The site on this MmcQ/YjbR family DNA-binding protein, from an unclassified Granulicella, poses a mixed chemical problem. Its largely helical surface sets nonpolar side chains among polar and charged ones, and a binder must cover the former without stranding the latter away from water.

Target sequence: MKIRAGAESEEVLHDVSAYRRLALAMPGAVESSHMGAPDFRINGKIFATLAYGQKGLGTLKLSVEQQAMFLAEAPEYFSAAPGGWGRRGTLVRADAPESVLAGALSTAFHTVLAEQAVKKSVGKKRVAAGKKA

Starting minibinder, 91 residues: QDIDEEELKDALKKLKPLEDATKSKNLRLQFKMAMNFLRQVKEFLEEERRGGGGGGDDDEDELAAQYKKLLNDRAKEIAKQIEAYEKELRQ

Predicted starting complex, target first:
Amino acid sequence: MKIRAGAESEEVLHDVSAYRRLALAMPGAVESSHMGAPDFRINGKIFATLAYGQKGLGTLKLSVEQQAMFLAEAPEYFSAAPGGWGRRGTLVRADAPESVLAGALSTAFHTVLAEQAVKKSVGKKRVAAGKKA
Amino acid sequence: QDIDEEELKDALKKLKPLEDATKSKNLRLQFKMAMNFLRQVKEFLEEERRGGGGGGDDDEDELAAQYKKLLNDRAKEIAKQIEAYEKELRQ
């Protein structure tokens, strides 16, 4: 009688805890969710997700140049996200060494943060929390 | 104390030989990420100096200040990591 879904959960036991912990170590990072999967945000903008966490993969928002660097230097850990992501998605194995995860998450975090500085001057913080007057 | 353009140039100058000398793919990637980041900091400081600053509204100033603080904090950590690794290589 043990045919429950529990048998499949062993793939969900991929160790994503280091990835999650390192994402939340970014200053001001906040965990949120989208469609049932965790994501990680700075000032409301996503820099990393676990949309593929059940497959042991994190997703990072990187520039095109940064993605190319990671794919060239560490193809054993990084790959391009499937086309369904539509944004600058780069997949990373959550079981990569913590130094690799930390560096990649920091790269995504700072890239998204830098883009906010530019976009804020255009959007004037309409996505910032706070609309307080 | 905020990192300045000379310290960034010095850090980048130190990272390149470390990247070239390491046989570890993981460390090479770490050095490339550090160099990518320090170049972003350098570009930010150059734009701040050229832009004159002080023209934006209060919200833009706070976001820029947050960004600058986070860049400086990370750059200082990288500088300390460079020193530690250079000591290790002197063996």

The binder meets the site with helices 2 and 3. Each step edits the parent, meaning the best design so far. All structures and outcomes here are computed rather than measured, and real binding may differ.

## Step 1: Q30N

If you make Q30N in helix 2, predicted binding goes up. The shorter amide keeps the hydrogen bond to the backbone of target Ser99 but stops packing against that residue. Binder Asn26 and Leu29 now reach target Val100, which may outweigh the hydrogen bonds lost by binder Asn26 and Asn36. The edit is kept.

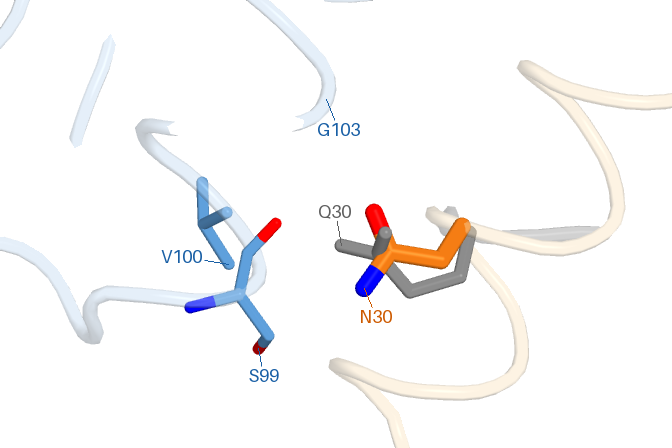
Q30N beside target Ser99, Val100 and Gly103, with the old side chain gray, the new one orange and target residues blue. Each close-up shows one of several predicted models, with close polar atoms joined by dashes; the text counts only contacts that most of the models share.

## Step 2: G51E/G55N/R74F

The G51E/G55N/R74F variant, modelled with the target, seems a much weaker binder. Positions 51 (helix 2) and 55 (loop) make no lasting contact before or after. In helix 3, Phe74 rests on target His110 as arginine did, but the binder shifts. No single edit can yet be blamed, and all are dropped.

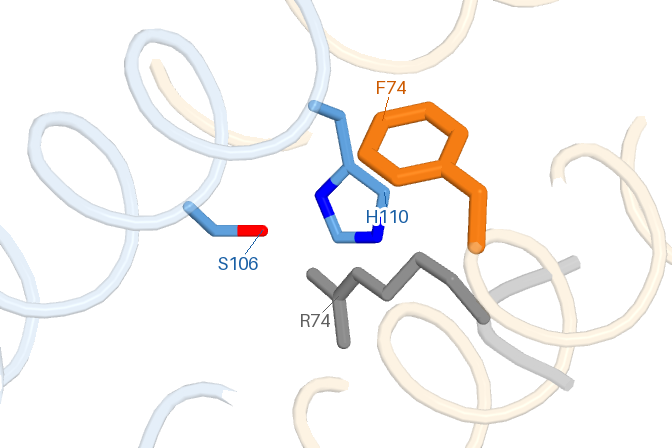
R74F with target Ser106 and His110.

## Step 3: R74F

The prediction places R74F alone far below the parent, so it is discarded. The ring adds target Ser106 and Thr107 to the His110 contact, yet the binder shifts again, and its Leu29 and Met33 lose target Val100 and Gly103, respectively. A local gain in packing apparently disturbs the neighbouring helix.

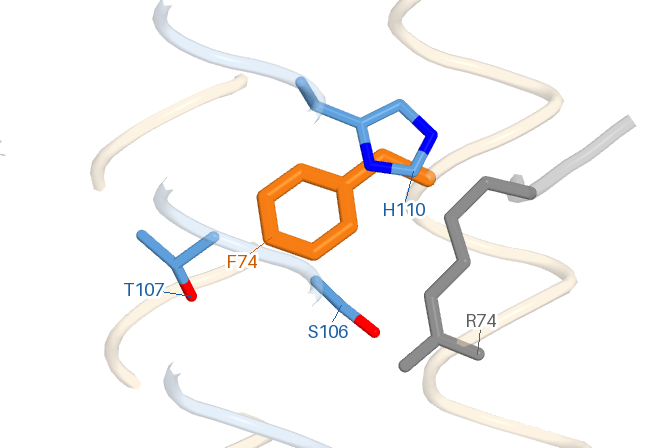
R74F with target Ser106, Thr107 and His110.

## Step 4: L63D

On this prediction, L63D in helix 3 would make binding much weaker. Leucine lies against target Gln116 and Ala117, whereas aspartate forms a salt bridge to target Lys120 instead. The ion pair probably cannot repay the lost packing. Leu63 stays.

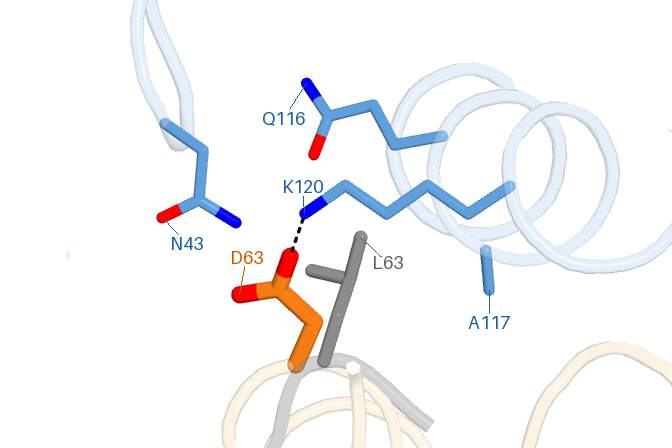
L63D with target Gln116, Ala117 and Lys120.

## Step 5: N26D/D61E/L70A

Make N26D/D61E/L70A, and expected binding rises. In helix 2, Asp26 keeps target Val100 and adds packing and a hydrogen bond with target Tyr77, despite the like charge of target Glu76 nearby. In helix 3, Ala70 trades leucine's contacts with target Pro27, Phe109 and Leu113 for a backbone hydrogen bond to His110, while position 61 stays off the interface. All three edits carry forward, their separate contributions unknown.

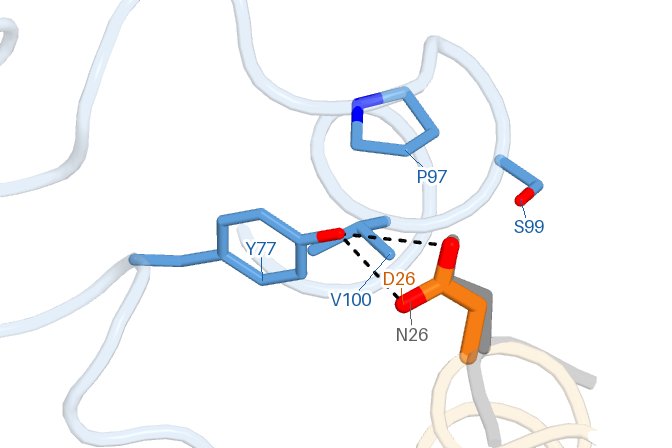
N26D with target Tyr77, Pro97, Ser99 and Val100.

## Step 6: N36I/Q40H

Modelled in the complex, N36I/Q40H in helix 2 looks much weaker and is dropped. Ile36 presses on target Met69, which asparagine only grazed, while His40 loses glutamine's faint contact with target His110 and Ala114. Either amide may matter, but these small changes hardly explain so large a fall.

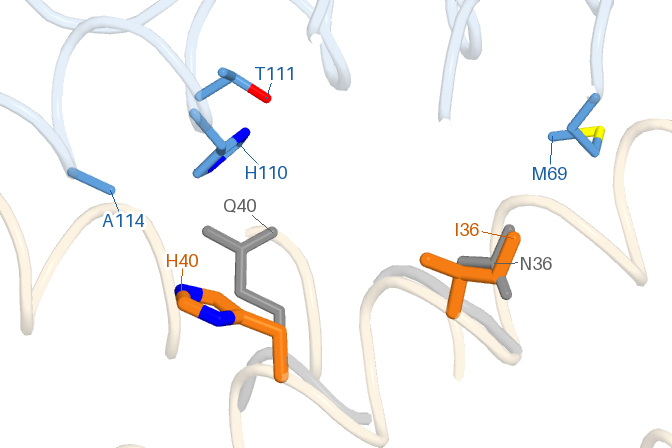
N36I/Q40H with target Met69, His110, Thr111 and Ala114.

## Step 7: Q40G

The computed ranking puts Q40G below the parent. The light touch on target His110 and Ala114 disappears, and binder Leu29 and Asn30 lose target Val100 and Ser99, respectively. Glycine may loosen helix 2, or glutamine may contribute more than its contacts suggest. Gln40 stays.

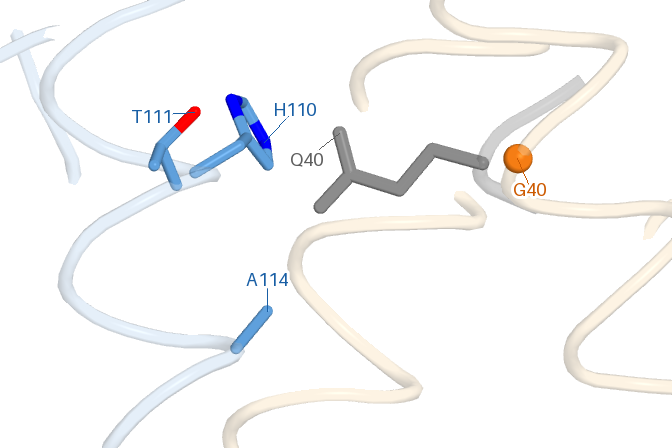
Q40G with target His110, Thr111 and Ala114.

## Step 8: R74L

On this prediction, R74L would weaken binding greatly. Leucine still meets target His110, but the binder moves, as it does with phenylalanine. Nonpolar contact alone seems insufficient here, and Arg74 stays.

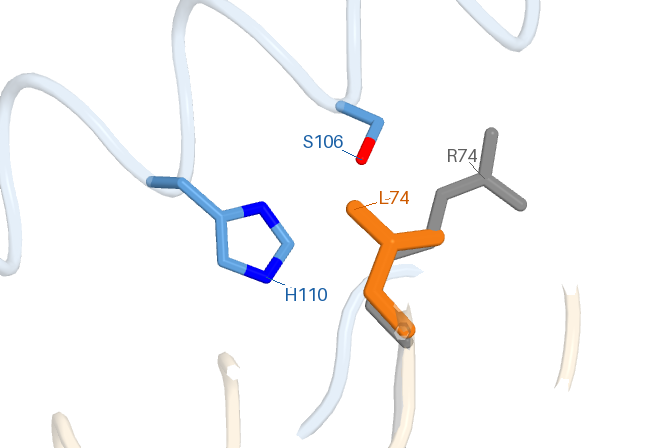
R74L with target Ser106 and His110.

## Step 9: G53A/R74K

If you make G53A/R74K, predicted binding stays about the same, and the parent stands. Loop position 53 has no stable contact either way, and Lys74 takes over arginine's packing against target His110. Set beside phenylalanine and leucine, this suggests that position 74 needs a long, positively charged side chain, although no salt bridge is evident.

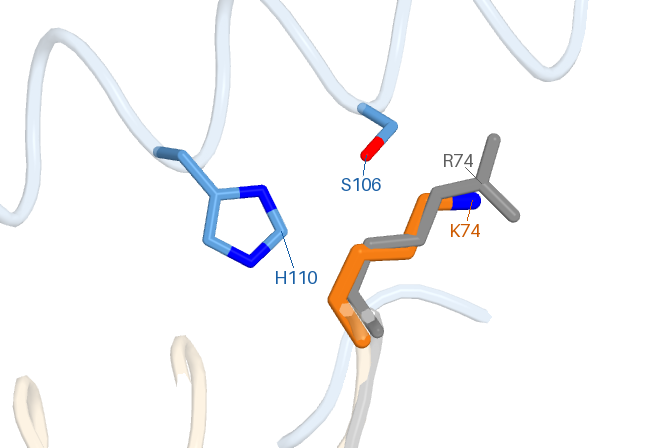
R74K with target Ser106 and His110.

## Step 10: P17D/L71A

The modelled P17D/L71A variant seems a stronger binder and becomes the parent. Position 17 in helix 1 remains off the interface, and position 71 in helix 3 only brushes target His110 before and after. Elsewhere, binder Met33 gains target Phe78 and Ala104, and binder Asn36 regains its hydrogen bond to target Gln66. Binder Leu29 loses target Phe70, and binder Ala70 loses its backbone hydrogen bond. The benefit looks indirect and could come from either edit.

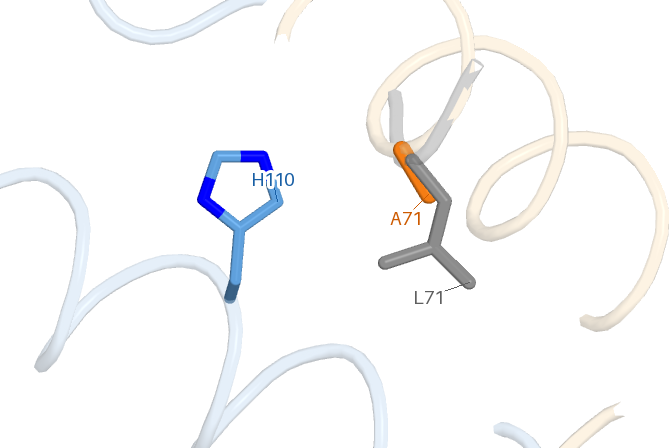
L71A with target His110.

## Step 11: K32E

The prediction places K32E in helix 2 roughly level with the parent, which is retained. Lysine lies along target Met69 and Glu73; glutamate gives up that packing and brings a like charge near Glu73. Water may screen the repulsion.

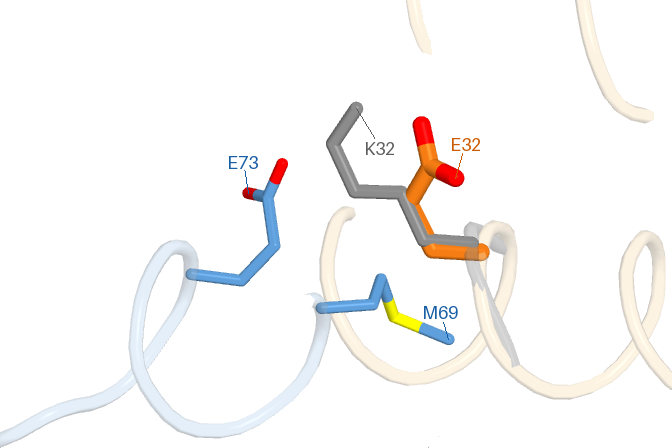
K32E with target Met69 and Glu73.

## Step 12: D59W/A64E/Q66M

As computed, D59W/A64E/Q66M in helix 3 would make binding much weaker. Binder Gln66 hydrogen-bonds to target Asn43 and leans on Leu113, and methionine does neither. Glu64 loses alanine's slight contact with target Ala117, position 59 stays unengaged, and the binder shifts. Losing the amide is a plausible cause, though not an isolated one. None is kept.

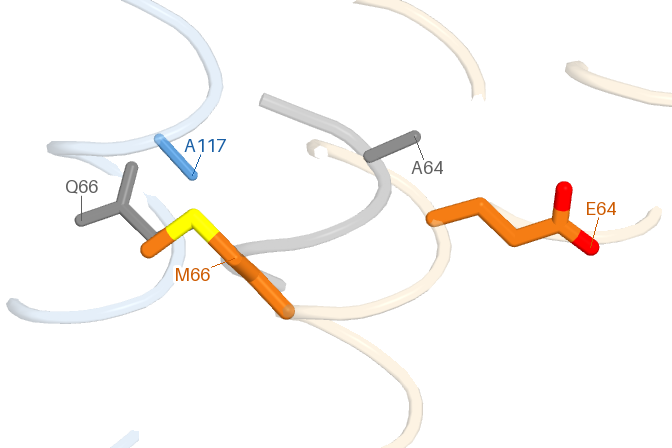
A64E/Q66M near target Ala117, with the old binder laid onto the new pose.

## Step 13: K25Y

Make K25Y in helix 2, and expected binding hardly moves. A salt bridge to target Glu76 gives way to a hydrogen bond with the backbone of target Glu73 and packing against Ala74. The exchange appears even, and Lys25 stays.

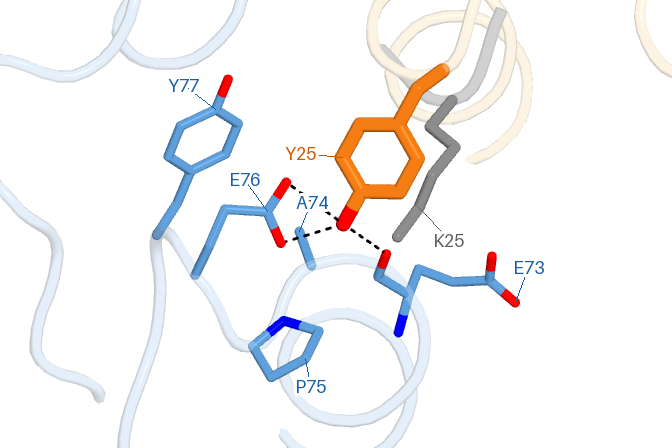
K25Y with target Glu73, Ala74 and Glu76.

## Step 14: L29F

Modelled with the target, L29F in helix 2 seems to bind no differently. Leucine contacts target Val100, while the ring also reaches target Met69, Phe70, Glu73, Ala74 and Phe78. However, binder Met33 loses Phe78, so the neighbours may be competing for one surface. Leu29 stays.

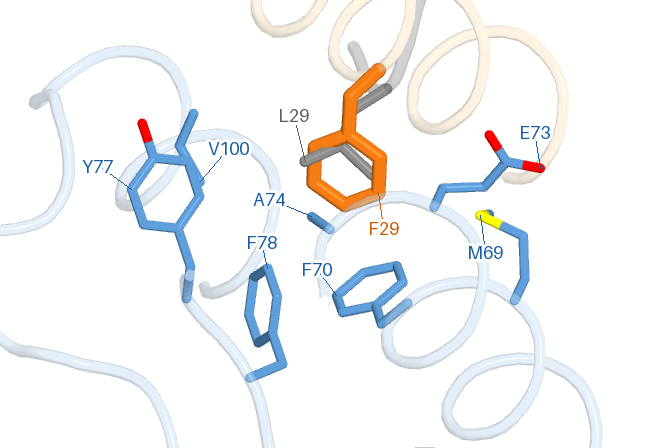
L29F with target Met69, Phe70, Phe78 and Val100.

## Step 15: D57R

The computed ranking leaves D57R about level with the parent. Neither side chain at this loop position holds a target contact, which probably explains why reversing the charge matters little. The edit is not kept.

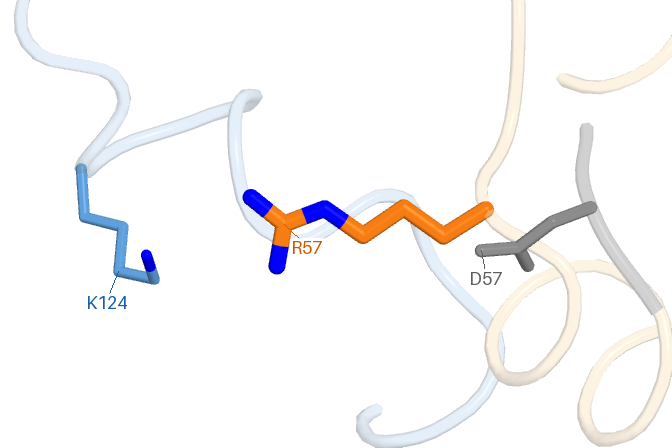
D57R with target Lys124.

## Step 16: R28K/K32N/Q66F

On this prediction, R28K/K32N/Q66F would make binding far weaker, and the parent stands. In the parent, Arg28 skims target Glu73, Lys32 meets target Met69 and Glu73, and Gln66 engages target Asn43 and Leu113. The variant cannot be placed reliably, so its contacts are unknown. Suspicion again falls on losing binder Gln66, without proof.

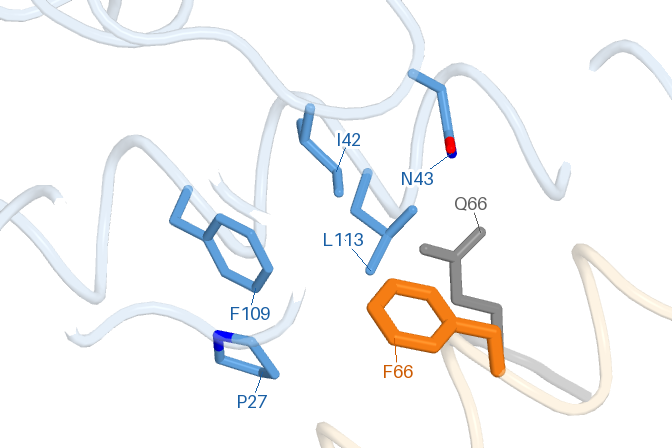
Q66F near target Ile42, Asn43, Phe109 and Leu113, with the variant laid onto the earlier design's pose.

## Step 17: L63E

If you make L63E, predicted binding stays roughly put. Glutamate preserves leucine's contact with target Ala117 and adds packing and a salt bridge with target Lys120. Its extra methylene may save the packing that aspartate loses, although the parent has changed since that step. Leu63 stays.

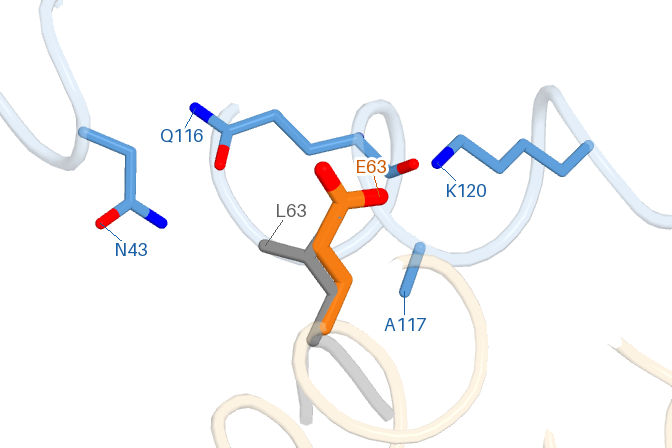
L63E with target Gln116, Ala117 and Lys120.

## Step 18: E60D

The modelled E60D variant seems to bind about as well as the parent and is not adopted. This helix 3 residue swaps packing against target Lys120 for packing and a salt bridge with target Arg126. Either basic neighbour apparently serves.

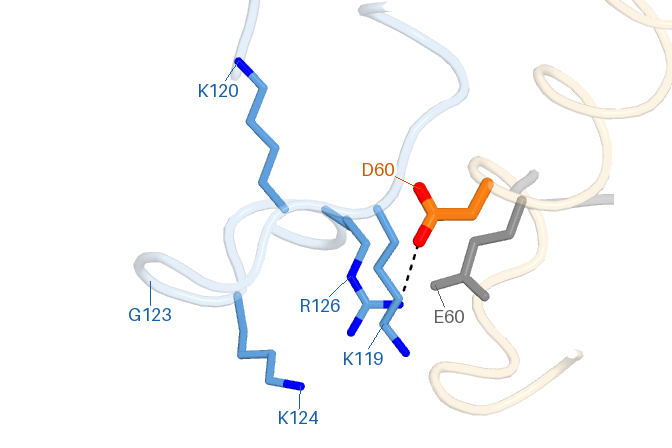
E60D with target Lys120, Lys124 and Arg126.

## What the target wants

The best design combines Q30N, N26D/D61E/L70A and P17D/L71A. It is predicted to bind far better than the start, with a confidently modelled interface.

Final sequence: QDIDEEELKDALKKLKDLEDATKSKDLRLNFKMAMNFLRQVKEFLEEERRGGGGGGDDDEEELAAQYKKAANDRAKEIAKQIEAYEKELRQ

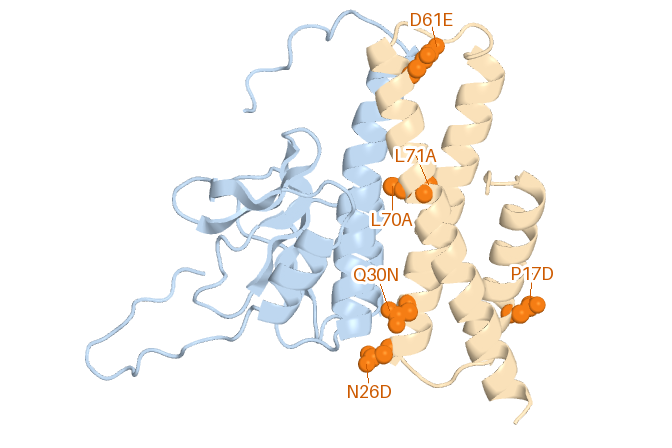
The final complex, with the target pale blue, the binder pale orange and side chains that differ from the start as orange spheres.

The predictions favor a nonpolar core spread over two helices. Binder Leu29 covers target Val100, and binder Met33 sits among target Phe70, Phe78, Gly103 and Ala104. Binder Phe37, Phe44 and Tyr67 line the target helix from His110 to Val118. Met33 and these aromatics are never edited, so their importance is inferred from contacts alone.

Around that core, the predictions favor binder Asn30, a long cation at 74, and enough length at 63 to reach target Ala117. The best design also carries Asp26 against target Tyr77, alanines at 70 and 71, and amides at 36, 40 and 66, which hydrogen-bond to target Gln66, Thr111 and Asn43, respectively. Of these, only position 40 is tested alone.

Binder positions 25, 29, 32, 57 and 60 tolerate the single edits tried. The predictions argue against hydrophobic replacements at 74, aspartate at 63, glycine at 40 and, less certainly, removing the amide at 36 or 66.